The target is a DUF4157 domain-containing protein.

Target sequence: MRFKGFLLNIPSLWVDGMALFPFILSRRKTPSRYFLNHERIHLKQQLELGLVIFYVWYFVEYLIRLAQYRKHYLAYLHISFEKEAYTHERDLGYLRKRRFCAWWKYL

Starting nanobody, numbered sequentially along its chain: DVQLVESGGGLVQPGGSLRLSCVASGFSFEAYEMGWVRQAPGKGLEWVSDIGIFGNTLYADSVKGRFAISRDNAKNTLYLQMNRLKPEDTAVYYCARHSPDYYDDPLEDLEIAGQGTQVTVSS

A model of the two together, with the target as the first chain:
Amino acid sequence: MRFKGFLLNIPSLWVDGMALFPFILSRRKTPSRYFLNHERIHLKQQLELGLVIFYVWYFVEYLIRLAQYRKHYLAYLHISFEKEAYTHERDLGYLRKRRFCAWWKYL
Amino acid sequence: DVQLVESGGGLVQPGGSLRLSCVASGFSFEAYEMGWVRQAPGKGLEWVSDIGIFGNTLYADSVKGRFAISRDNAKNTLYLQMNRLKPEDTAVYYCARHSPDYYDDPLEDLEIAGQGTQVTVSS
Repeated sequence: MRFKGFLLNIPSLWVDGMALFPFILSRRKTPSRYFLNHERIHLKQQLELGLVIFYVWYFVEYLIRLAQYRKHYLAYLHISFEKEAYTHERDLGYLRKRRFCAWWKYL
Repeated sequence: DVQLVESGGGLVQPGGSLRLSCVASGFSFEAYEMGWVRQAPGKGLEWVSDIGIFGNTLYADSVKGRFAISRDNAKNTLYLQMNRLKPEDTAVYYCARHSPDYYDDPLEDLEIAGQGTQVTVSS
């Protein structure tokens, strides 16, 4: 069985969901399979970089994208980790074929 | 208000082609996944195809290899190129915007706002 993360239901969560390896934090009790696939892509990214380096890179990249796009939502979408996740979230077989550090292609 | 205006439908013979267009307004088109659904006479909605924010595409098995979805973010326009049309493709085709809420059923995450465009495939 491949590691899929430990789902934690947190109804008071500030966001709809987030990945904190090894956990997927979800506001919904039964999140959709596409939401889970999206967050599992983030778990793999976090495993590759380590949690601290992942979030430091995430934040630094966010600031770079914010300077480029000057809009929060566009900056968020264009973070390499998020581009990978959104591009593949509806492909439920993606993680079986994903190459190491695939997020690099979305810089 | 979200507005989706579909066009390009018509009557074609089997084997023919049509290109559907959907002009979007009232939201940041580039920030949303978009899709096409269709409704055959007397039937429920059937998912046809999706295109992601970054251009990745998905197709229902019934249309793979015959239909091609695309988007032009500069024109706020979604397209569906339909080739080798069959009588069973006869339906009203609707442009749809994906809801930010994720559901297991693709039809449940789609928001339809337009009147659709009729496609009739008949000899």

All structures and effects on binding described here are computed predictions, not laboratory measurements.

## Mutant 1

What do L58P and D104S do to the starting nanobody?

Prediction: The pair is predicted to be damaging. Binder L58 rests against target R90, while binder D104 contacts target S32 and forms hydrogen bonds and a salt bridge with R33. The mutant cannot be placed reliably. Losing the charge or straining the backbone with proline could each be responsible.

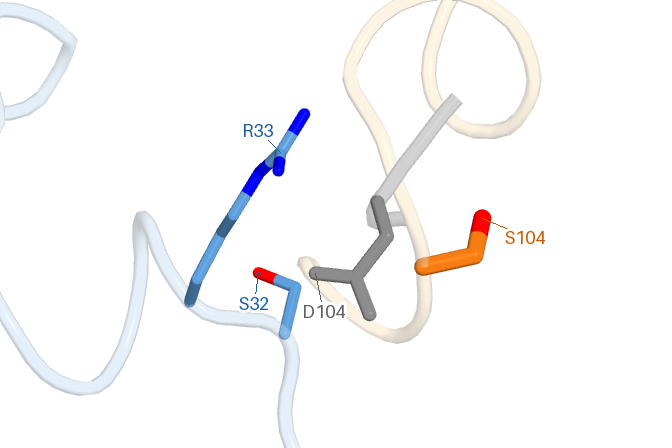
D104S beside target S32 and R33, with the old side chain gray, the new one orange and target residues blue. The close-ups each come from a single predicted structure, whose polar contacts are dashed; a bond that most other predictions lack is treated as absent in the text.

## Mutant 2

How does the starting design fare with F54M and N56T?

Prediction: These mutations are expected to be damaging. Binder F54 nestles among the target's helical residues L77, H78, K83 and Y86, and binder N56 hydrogen-bonds to the backbone of target T87. No dependable pose emerges, but methionine lacks the flat ring and threonine has a shorter reach, so either might fit poorly.

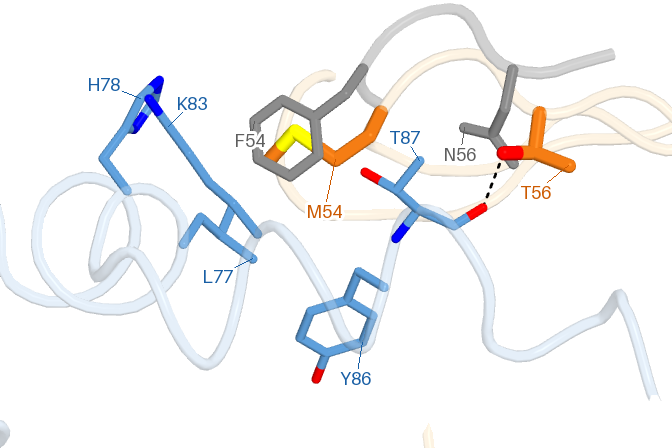
F54M and N56T with target L77, H78, K83, Y86 and T87.

## Mutant 3

What follows when D109W replaces an acid with a large aromatic side chain?

Prediction: The mutation is predicted to be advantageous, making this mutant the running best. A salt bridge to target R90 gives way to packing against both Y34 and R90, which may be worth more than the charge pair. Elsewhere, binder Y102 gains a hydrogen bond to target H38, and binder D101 stops packing against target R28.

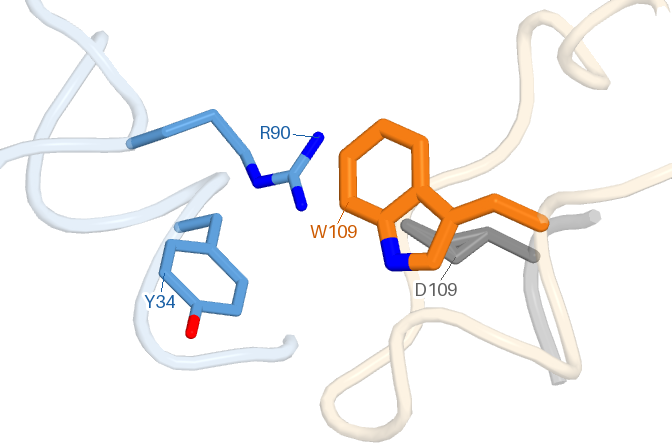
D109W with target Y34 and R90.

## Mutant 4

Do F54Y and W109L improve on the running best?

Prediction: No, they are predicted to be severely damaging. Tyrosine adds a hydroxyl to the ring beside target L77 and Y86, while leucine offers target Y34 and R90 less surface than tryptophan. The mutant's placement is uncertain, and the two effects cannot be separated here.

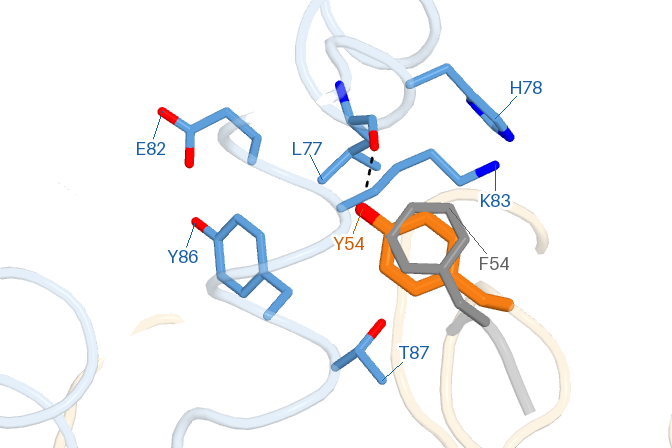
F54Y with target L77, H78, K83 and Y86.

## Mutant 5

What happens with F54P and D101A?

Prediction: A strongly damaging effect is expected. Proline removes the ring lying against the target patch around H78, and alanine removes the charge that pairs with target R28. Either loss could matter, though there is no trustworthy pose to inspect.

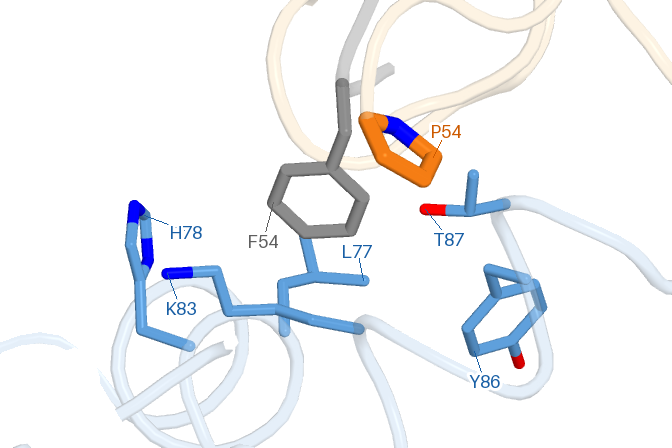
F54P with target L77, H78, K83 and Y86.

## Mutant 6

How do P100L and L110I affect the design?

Prediction: Together they are predicted to be advantageous, and both join the running best. Neither original residue touches the target consistently. Afterwards, binder L100 just grazes target Y73, and binder I110 still has no lasting contact. The contacts do little to explain the gain, though removing proline might let the binder's loop settle differently.

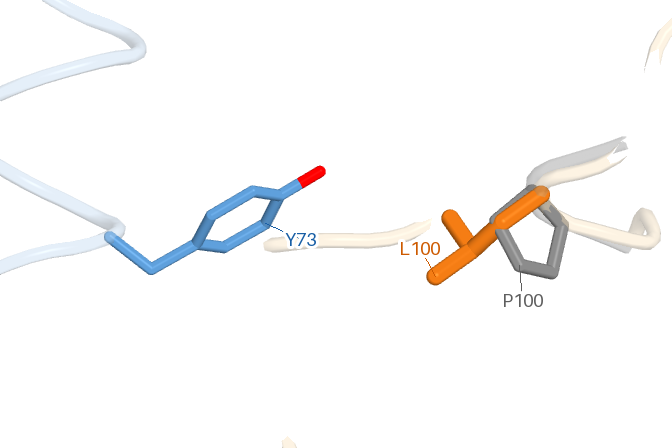
P100L with target Y73.

## Mutant 7

What does Y102H do alone?

Prediction: It is predicted to be damaging. Histidine preserves the packing against target Y34, F35 and E89 and the hydrogen bond to E89. It adds a backbone hydrogen bond to target R28 but loses tyrosine's bond to H38, perhaps because the shorter side chain cannot reach.

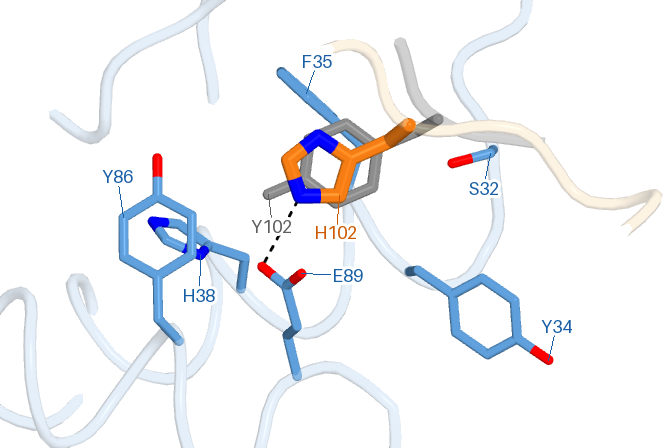
Y102H with target Y34, F35, H38 and E89.

## Mutant 8

What if L58H accompanies Y102H?

Prediction: This combination is modelled as damaging. Binder H58 lies against target R90 as leucine does. Binder H102 keeps its contact with target F35 and its hydrogen bond to E89, but gives up the H38 bond and the packing against Y34 and E89. Renewed packing between binder D101 and target R28 apparently does not compensate.

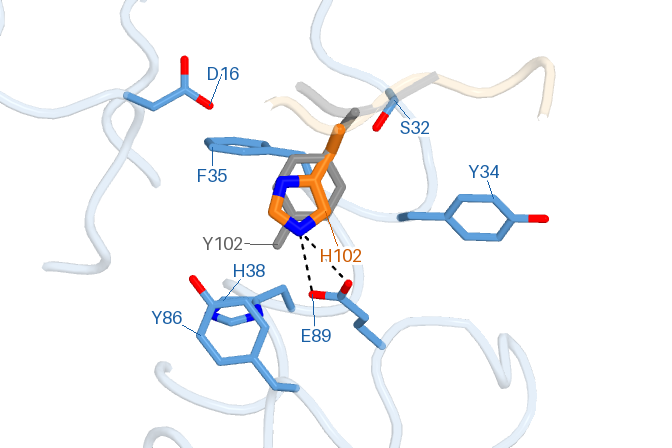
Y102H with target D16, Y34, F35, H38 and E89.

## Mutant 9

How does the smaller polar side chain of N56S fare?

Prediction: The mutation is expected to be damaging. Serine still hydrogen-bonds to the backbone of target T87 but no longer packs against that residue. This suggests that asparagine contributes through its fit as well as its hydrogen bond.

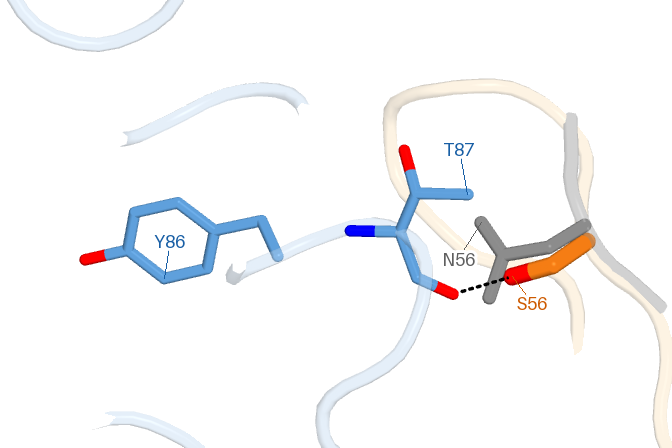
N56S with target Y86 and T87.

## Mutant 10

What is the effect of F54Y by itself?

Prediction: It is predicted to be severely damaging. The ring still meets target L77, H78, K83 and Y86, and tyrosine adds a hydrogen bond to the L77 backbone. Binder E30 gains a salt bridge to target K71, and binder E33 escapes the like charge of target E89. However, binder N56 loses its hold on target T87. Accommodating the hydroxyl may shift the binder at a cost the new bonds cannot repay.

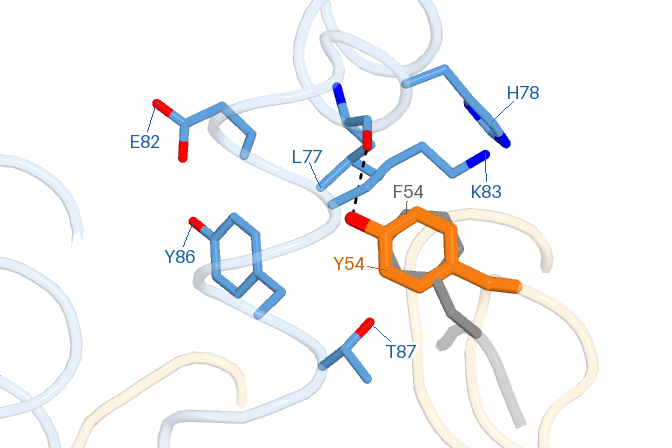
F54Y with target L77, H78, K83, Y86 and T87.

## Mutant 11

Where do E33M and L58H leave the design?

Prediction: The computed effect is damaging. Binder E33 sits near the like-charged target E89 but forms a salt bridge with R90, whereas methionine only brushes both. Binder H58 maintains the contact with target R90. The lost bridge is a plausible cause, although L58H may contribute.

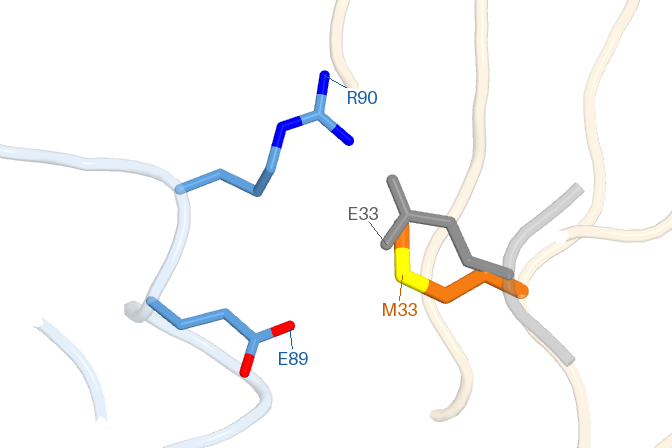
E33M with target E89 and R90.

## Mutant 12

What comes of pairing I53W with F54D?

Prediction: The pair is predicted to be highly damaging. Binder I53 leans on target L77, next to the patch covered by binder F54. Tryptophan may crowd this spot, and aspartate puts a charge where a nonpolar ring fits. Without a reliable pose, both explanations remain inferences.

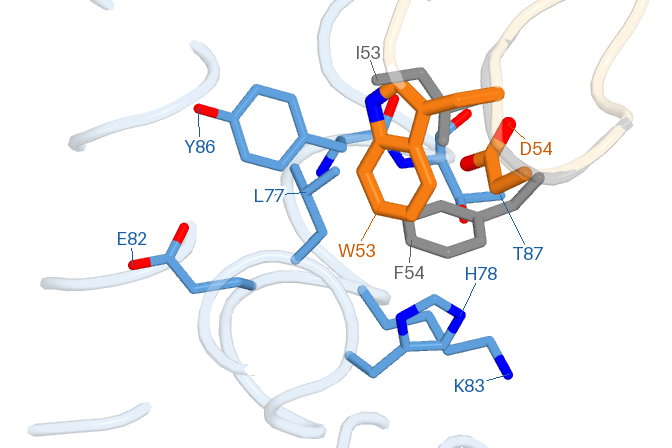
I53W and F54D laid onto the earlier design's pose, with target L77, H78, K83 and Y86.

## Mutant 13

How does E33M combine with Y102H?

Prediction: The result is expected to be strongly damaging. Binder M33 touches target R90 without the salt bridge. Binder H102 still hydrogen-bonds to target E89 but loses the packing there and the bond to H38. Since Y102H alone costs less, the charge at binder position 33 appears useful.

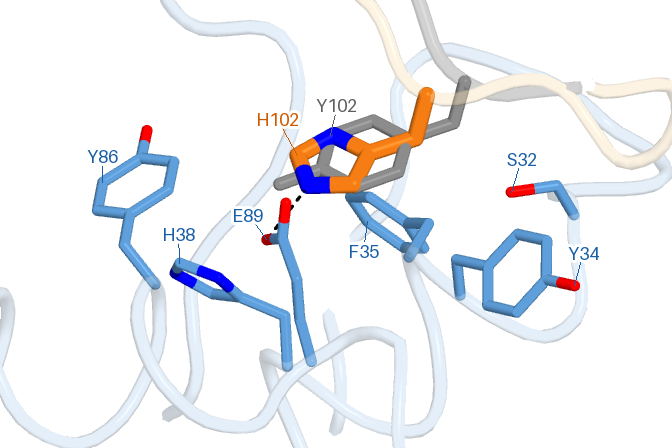
Y102H with target Y34, F35, H38 and E89.

## Mutant 14

What about I53V together with Y102H?

Prediction: This pair is predicted to be advantageous, and both mutations enter the running best. Valine only skims target L77, where isoleucine packs. Binder H102 retains the contacts with target Y34, F35 and E89 but not H38, and binder L100 now settles against target Y73. Only I53V distinguishes this design from mutant 7, so valine helps in the presence of H102, possibly by letting the binder seat differently.

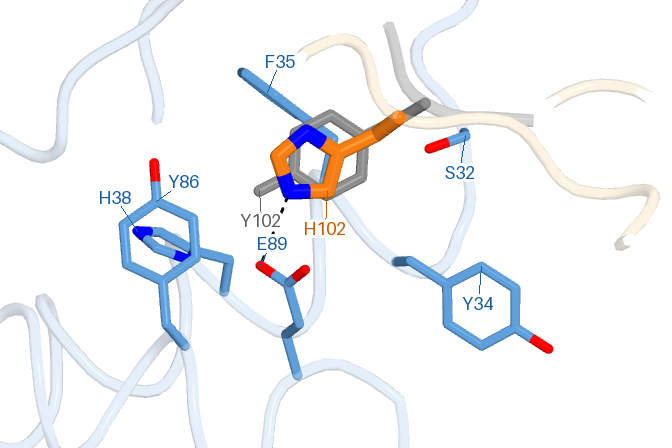
Y102H with target Y34, F35, H38 and E89.

## Mutant 15

How does the running best respond to L100P and H102S?

Prediction: A severely damaging effect is predicted. Proline gives up the contact with target Y73. Serine hydrogen-bonds to target S32 but abandons Y34, F35 and E89. Both mutations strip packing from the same binder loop, which probably outweighs the new polar contacts.

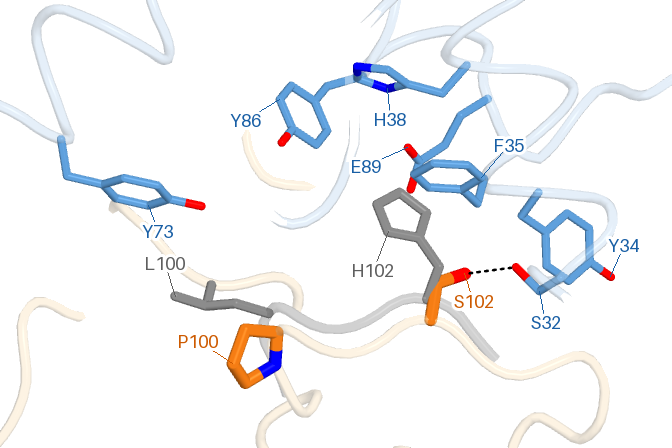
L100P and H102S with target S32, Y34, F35, Y73 and E89.

## Mutant 16

What results from E33A and H102Y?

Prediction: Together they are modelled as damaging. Tyrosine restores the hydrogen bond to target H38, but alanine forfeits the salt bridge to target R90, and binder L100 loses its packing against target Y73. These losses seem to exceed the gain.

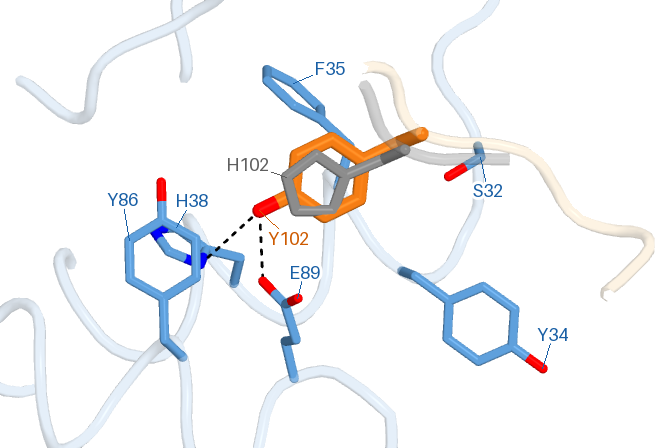
H102Y with target Y34, F35, H38 and E89.

## Mutant 17

What does F54R do to the running best?

Prediction: It is predicted to be highly damaging. A flexible, positively charged side chain replaces the ring among target L77, H78, K83 and Y86, and no convincing pose results. Poorer packing and repulsion from target K83 are both plausible reasons.

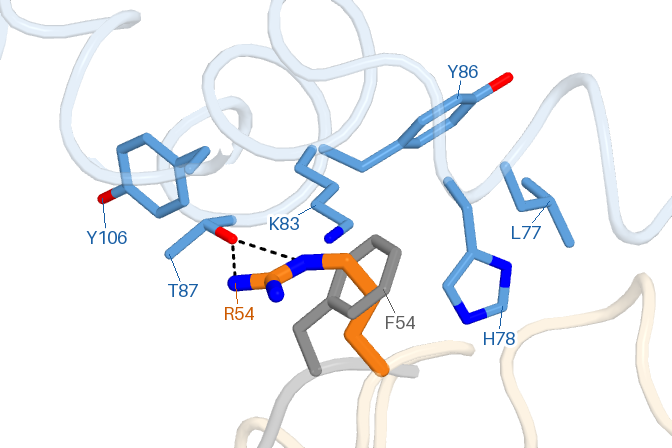
F54R with target L77, H78, K83 and Y86.

## What the target favors

The best design overall is mutant 14, which carries I53V, P100L, Y102H, D109W and L110I and is predicted to be far better than the start.

Final sequence: DVQLVESGGGLVQPGGSLRLSCVASGFSFEAYEMGWVRQAPGKGLEWVSDIGVFGNTLYADSVKGRFAISRDNAKNTLYLQMNRLKPEDTAVYYCARHSLDHYDDPLEWIEIAGQGTQVTVSS

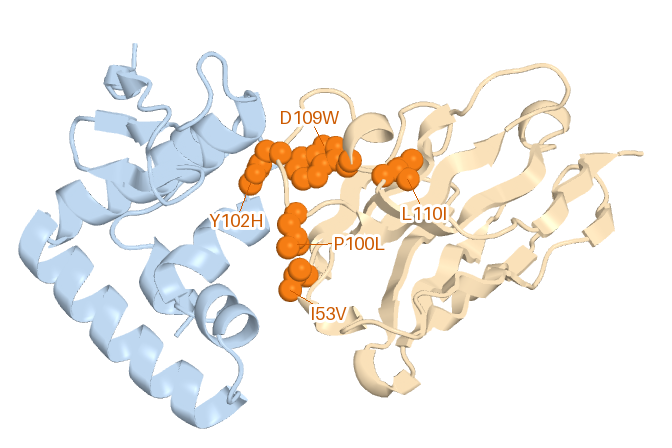
The final complex, with the target pale blue, the binder pale orange and side chains that differ from the start as orange spheres.

The predictions favor phenylalanine at binder position 54, against target L77, H78, K83 and Y86. Every mutant that replaces it fares worse, even with tyrosine. They also favor tryptophan at 109 against target Y34 and R90, and a hydrogen-bonding ring at 102 against target Y34, F35 and E89. Tyrosine is preferred there alongside binder I53, while histidine does well alongside V53. Leucine at 100 reaches target Y73, although its benefit is not separated from that of L110I.

Among polar residues, the predictions favor asparagine at 56 for target T87 and glutamate at 33 for target R90. Binder D50, D101 and D104 pair with target R90, R28 and R33 respectively, though none is tested alone. The models argue against a charge or proline at 54, against shrinking 100 and 102 together, and against neutralizing 33 merely because another acid lies nearby.